Designing a nanobody against Monkeypox virus protein OPG091

Target, OPG091 (possibly one domain of it): MDPVNFIKTYAPRGSIIFINYAMSLTSHLNPSIEKHVGIYYGTLLSEHLVVESTYRKGVRIVPLDRFFEGYLSAKVYMLENIQVMKIAADMSLTLLGIPYGFGHDRMYCFKLVAECYKNAGIDTSSKRILGKDIFLSQNFTDDNRWIKIYDSNNLTFWQIDYLKG

Starting binder, a nanobody of 124 residues: QVQLQESGGGLVQPGSSLRLSCAASGFTFKLVYMHWVRQAPGKGPEWVSSIFDHPDIKNYATSVKGRFSISRDNPSKTLYLQMNSLRPEDSAVYYCAADQVFEPDYSGGGFDYRGQGTQVTVSS

The target site spans strands, helices and loops. It offers nonpolar side chains such as L44, L45, I61, P63, L93 and L96, together with the basic R56, K57 and R66 and the acidic E47 and D105. All structures and outcomes here are computed by prediction, and none is measured in an experiment. The starting binder, which has no reliable modelled position on the target, is the first running best.

1. V101I+E103A+Y106D likely makes the binder neither tighter nor looser than the running best. These CDR3 edits enlarge a branched side chain, remove one negative charge and add another in place of an aromatic ring. Neither design settles convincingly on the target, so there are no contacts to compare. The starting design stays.

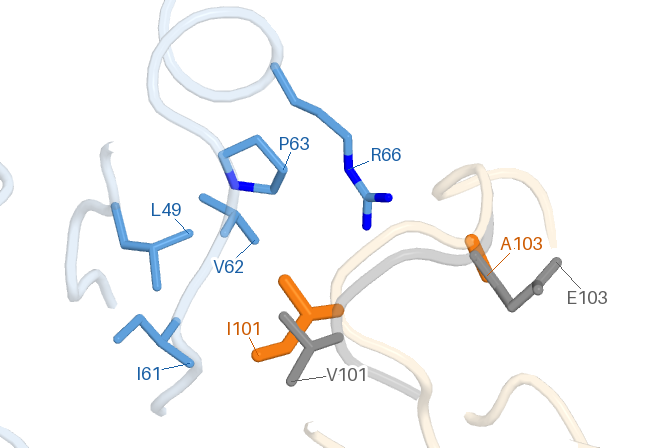
Binder edits V101I+E103A near target I61, P63 and R66, with old side chains gray, new ones orange and target residues blue. The close-ups each come from a single predicted structure, whose polar contacts are dashed; the text goes by what most predictions agree on, which may be fewer bonds.

2. Versus the running best, the H54Y+E103P+P104G variant is predicted to be an equally poor binder. It puts a larger ring in CDR2 and shifts a CDR3 proline one place earlier, leaving a flexible glycine behind it. The binder's placement remains uncertain, and the edits are dropped.

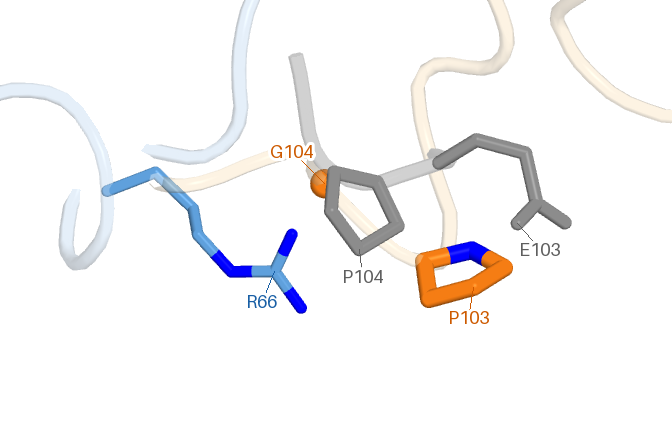
Binder edits E103P+P104G with target R66.

3. V101I+G110P+F111Y leaves the predicted hold on the target far tighter than that of the running best. The binder now has a definite position: I101 rests against target I61 and P63, P110 grazes target R56 and K57, and Y111 just reaches target K57. Isoleucine suits that nonpolar strand surface, and proline in place of glycine may stiffen CDR3. Yet V101I brought no gain in variant 1, and no single edit can take the credit. All three are carried forward.

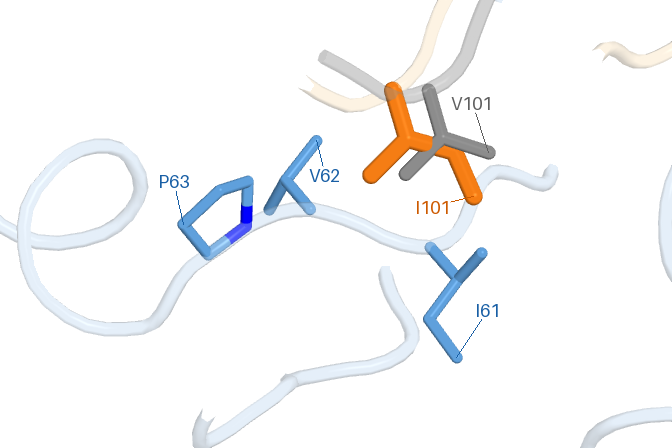
Binder edit V101I beside target I61, V62 and P63.

4. With Y111E included, the binder is expected to underperform the running best by a wide margin. Y111 makes only glancing contact with target K57, yet with glutamate there the binder can no longer be placed reliably, despite the apparent charge match. So light a contact does not explain the loss. The ring may instead support the shape of CDR3. Y111 stays.

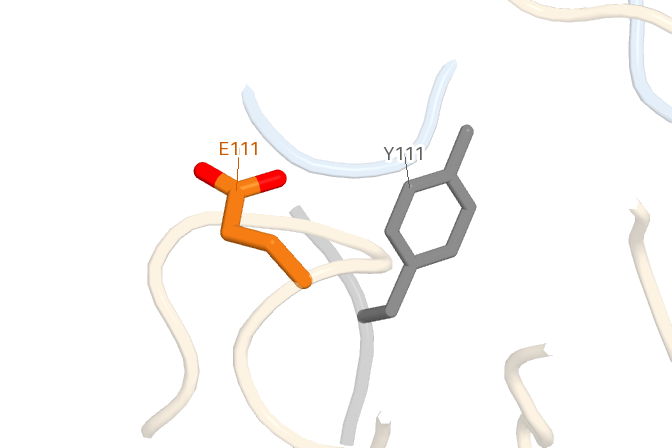
Binder edit Y111E, with the old binder laid onto the new pose and no target residue near enough to draw.

5. Variant Y33V+E103P+P104E is predicted to be affinity-enhancing relative to the running best. In CDR1, Y33 lies against target R60, I61 and L96 and hydrogen-bonds to the backbone of target I61, whereas V33 only brushes the latter two. In CDR3, position 103 still grazes target R66, while position 104 loses its light contact with it. Binder Y106 now leans on that arginine, and binder D105 gives up a salt bridge to target K57. These contacts do not readily explain the gain, though moving the proline may favor a better loop shape. The three edits join the running best.

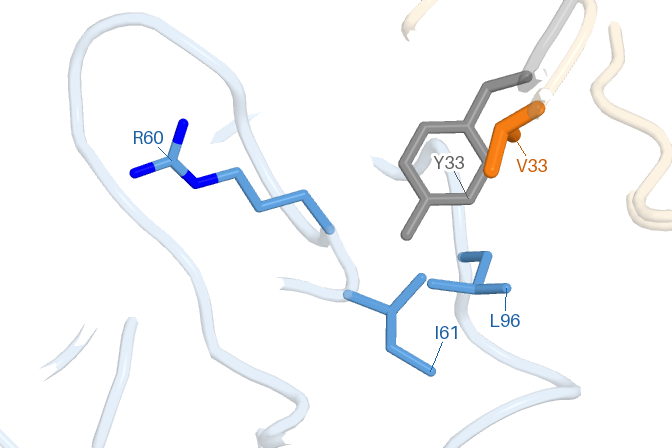
Binder edit Y33V beside target R60, I61 and L96.

6. D99Q+I101V+P103Q likely makes a looser binder than the running best, as modelled. Binder D99 forms a salt bridge with target K57, while neutral Q99 hydrogen-bonds to that residue's backbone. The shorter V101 keeps target I61 and P63 but no longer reaches target L49, and Q103 skims target R66 as the proline does. Contacts shift elsewhere too, with binder L31 leaving target L44 and binder P55 meeting it. Losing a charge pair and some nonpolar coverage plausibly accounts for the decline. None of the edits is kept.

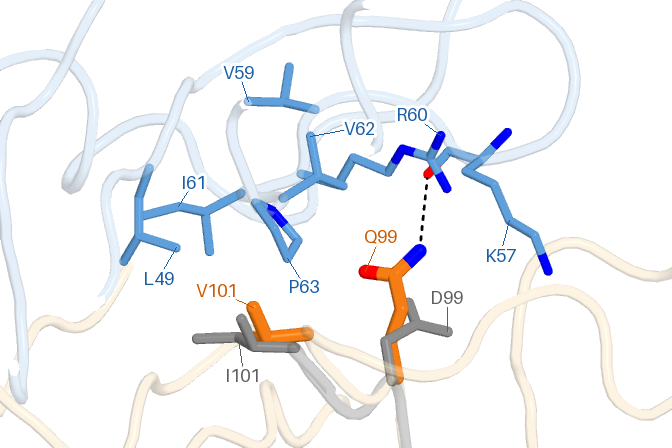
Binder edits I101V+D99Q with target L49, K57, I61 and P63.

7. Versus the running best, the F102H variant is predicted to be much the weaker binder. Binder F102 lies against target E47 and P63, and with histidine there the complex has no dependable arrangement. Because this edit stands alone, the loss belongs to position 102. A phenyl ring pairs well with proline, and the smaller, more polar imidazole probably cannot stand in for it. F102 stays.

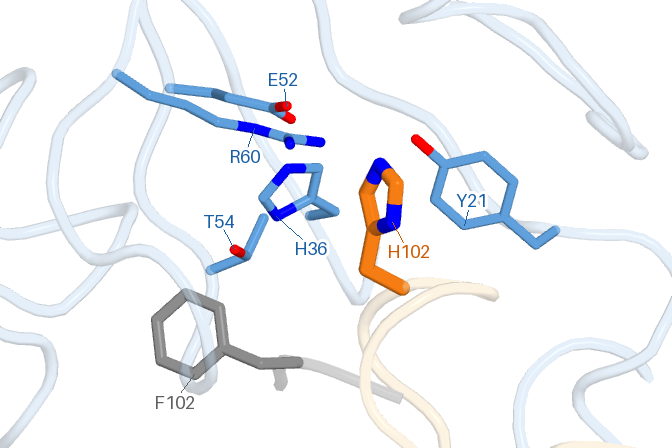
Binder edit F102H, with the old binder laid onto the new pose, near target Y21, H36, E52, T54 and R60.

8. L31N+D99N+Y106S leaves the computed hold far looser than that of the running best. Each edit replaces a residue in contact: L31 sits against target L44 and L45, D99 pairs with target K57, and Y106 both rests on and hydrogen-bonds to target R66. With small, neutral polar residues at all three, the binder finds no clear position. Lost nonpolar contact and lost charge may both contribute, but their shares cannot be separated. The running best is unchanged.

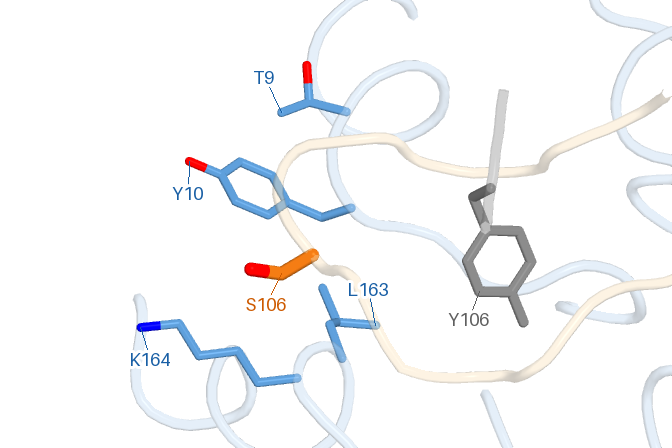
Binder edit Y106S, with the old binder laid onto the new pose, near target T9, Y10, L163 and K164.

9. Carrying H54Y+I101H+P110G, the binder is expected to underperform the running best. Where I101 covers target L49, I61 and P63, H101 lies against target R60 and V62 and hydrogen-bonds to target R60 and R66. Y54 meets target L44 more lightly than H54 does, and G110 loses the proline's faint contact with target R56 and K57. Binder L31 and S50 gain contacts, but binder F102 comes away from target E47 and P63. The new hydrogen bonds apparently do not repay the disturbed nonpolar fit of CDR3, and the edits are discarded.

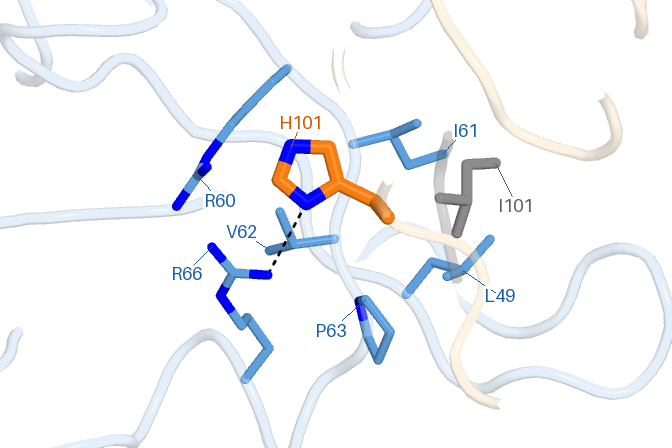
Binder edit I101H among target L49, R60, I61, V62, P63 and R66.

10. Variant F52T+D99Q+G108D is computed to be strongly affinity-lowering. In the running best, F52 rests on target L44 and L96, D99 pairs with target K57, and G108 skims target R56; the variant has no trustworthy placement. Threonine offers much less nonpolar surface than phenylalanine, and aspartate may not fit where glycine does. Variant 6 stays in place with D99Q, which suggests that the other edits contribute here. Nothing is carried forward.

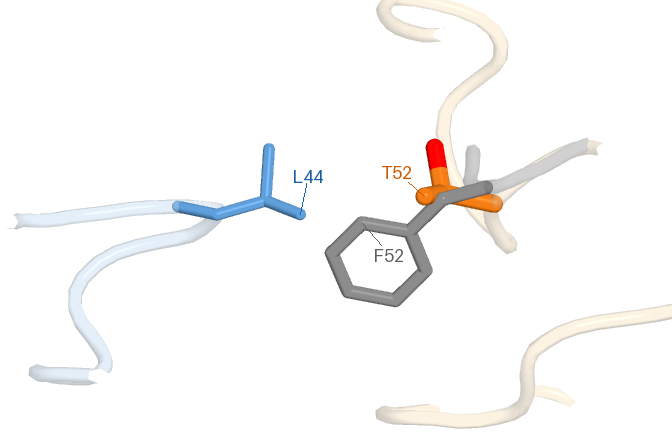
Binder edit F52T, with the old binder laid onto the new pose, near target L44.

11. P55M+G108W+D112E is predicted to make the binder looser than the running best. M55 contacts target L93 as P55 does, the bulky W108 finds no steady partner in place of the glycine's brush with target R56, and the salt bridge at binder position 112 moves from target K57 to target R56. CDR2 gains some contacts and loses others, while binder L31 leaves target L44. The larger side chains may nudge the loops out of a better fit. The running best stands.

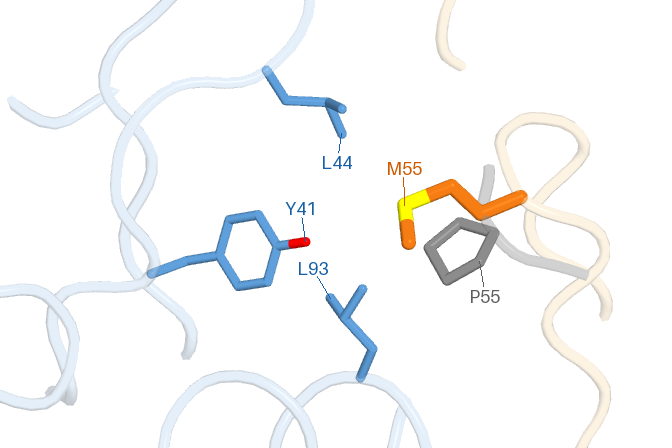
Binder edit P55M beside target Y41, L44 and L93.

12. Versus the running best, the H54Y+I57V+K58T+Y106D variant is modelled as the stronger binder. Y54 keeps the contact with target L44, V57 keeps those with target L93 and T94, and position 58 has no steady partner before or after. D106 gives up the tyrosine's contacts with target R66, so these appear dispensable. Meanwhile binder F52 reaches target I61, and binder N59 gains a hydrogen bond to the backbone of target L96. Better seating of CDR2 is a plausible cause, though no edit is isolated. All four are carried forward.

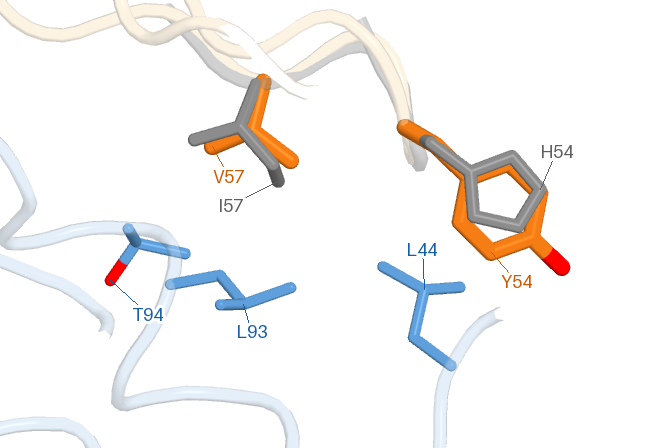
Binder edits I57V+H54Y with target L44, L93 and T94.

13. S50W+Y54F+N59L+P103E leaves the predicted hold far looser than that of the running best. Beforehand, S50 just touches target L96 and G97, N59 hydrogen-bonds to the backbone of target T94 and L96, and Y54 and P103 rest on target L44 and R66, respectively. Afterwards no credible arrangement emerges. Leucine cannot form the side-chain hydrogen bonds of asparagine, and tryptophan may be too large for the serine's space, although the other two edits could also matter. All are dropped.

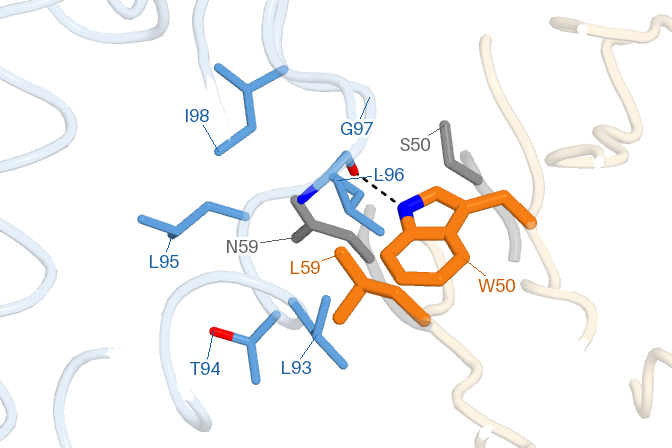
Binder edits N59L+S50W along target residues L93 to I98.

14. With F52L included, the binder is expected to outbind the running best. F52 contacts target L44, I61, L93 and L96, and L52 keeps only the last two. However, binder K30 now meets target L45, binder P55 meets target L44, and binder N59 adds a hydrogen bond to the backbone of target L95, while binder T62 loses a backbone hydrogen bond to target D105. The smaller, still nonpolar leucine probably lets the neighboring residues settle closer. The edit is kept.

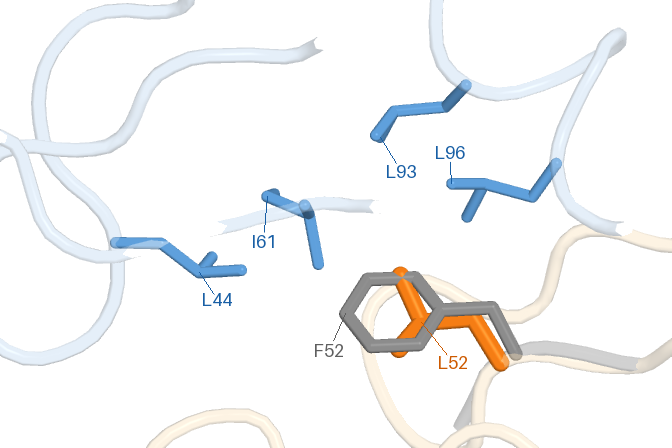
Binder edit F52L among target L44, I61, L93 and L96.

The overall best is variant 14, which carries Y33V+F52L+H54Y+I57V+K58T+V101I+E103P+P104E+Y106D+G110P+F111Y. Its interface is modelled with confidence, and it is predicted to bind far better than the start.

Final binder: QVQLQESGGGLVQPGSSLRLSCAASGFTFKLVVMHWVRQAPGKGPEWVSSILDYPDVTNYATSVKGRFSISRDNPSKTLYLQMNSLRPEDSAVYYCAADQIFPEDDSGGPYDYRGQGTQVTVSS

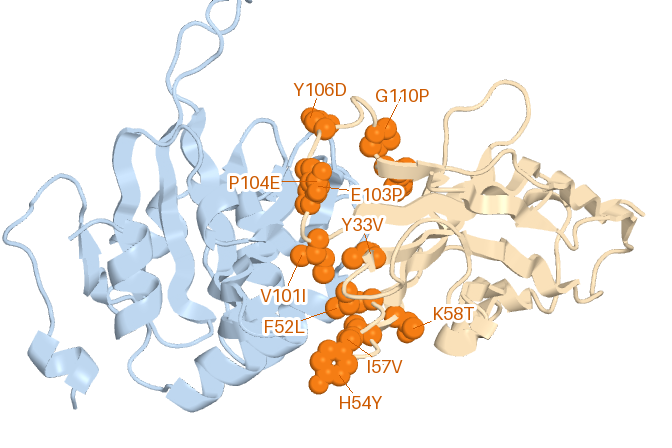
The whole final complex, with the target pale blue, the binder pale orange and side chains that differ from the start as orange spheres.

The predictions favor a binder that covers the target's leucines with largely nonpolar side chains. Binder L31 and Y54 lie on target L44 and L45, while binder L52, P55 and V57 gather around target L93. At binder position 52, leucine is preferred to phenylalanine. Nearby, binder N59 supplies an amide for the backbone of target T94 to L96, and the binder's framework W47 covers target G97 to P99.

In CDR3, the predictions favor nonpolar I101 on target I61, aromatic F102 on target E47 and P63, and aspartates at 99 and 112 paired with target K57. They also favor keeping G108, whose backbone hydrogen-bonds to target R56, and Y111. The clearest things to avoid are histidine at 102 and glutamate at 111, each very costly alone. Evidence from combined edits also argues, less firmly, against neutralizing D99, placing polar residues at 31, 52 or 101, removing the amide at 59, and adding bulk at 50 or 108.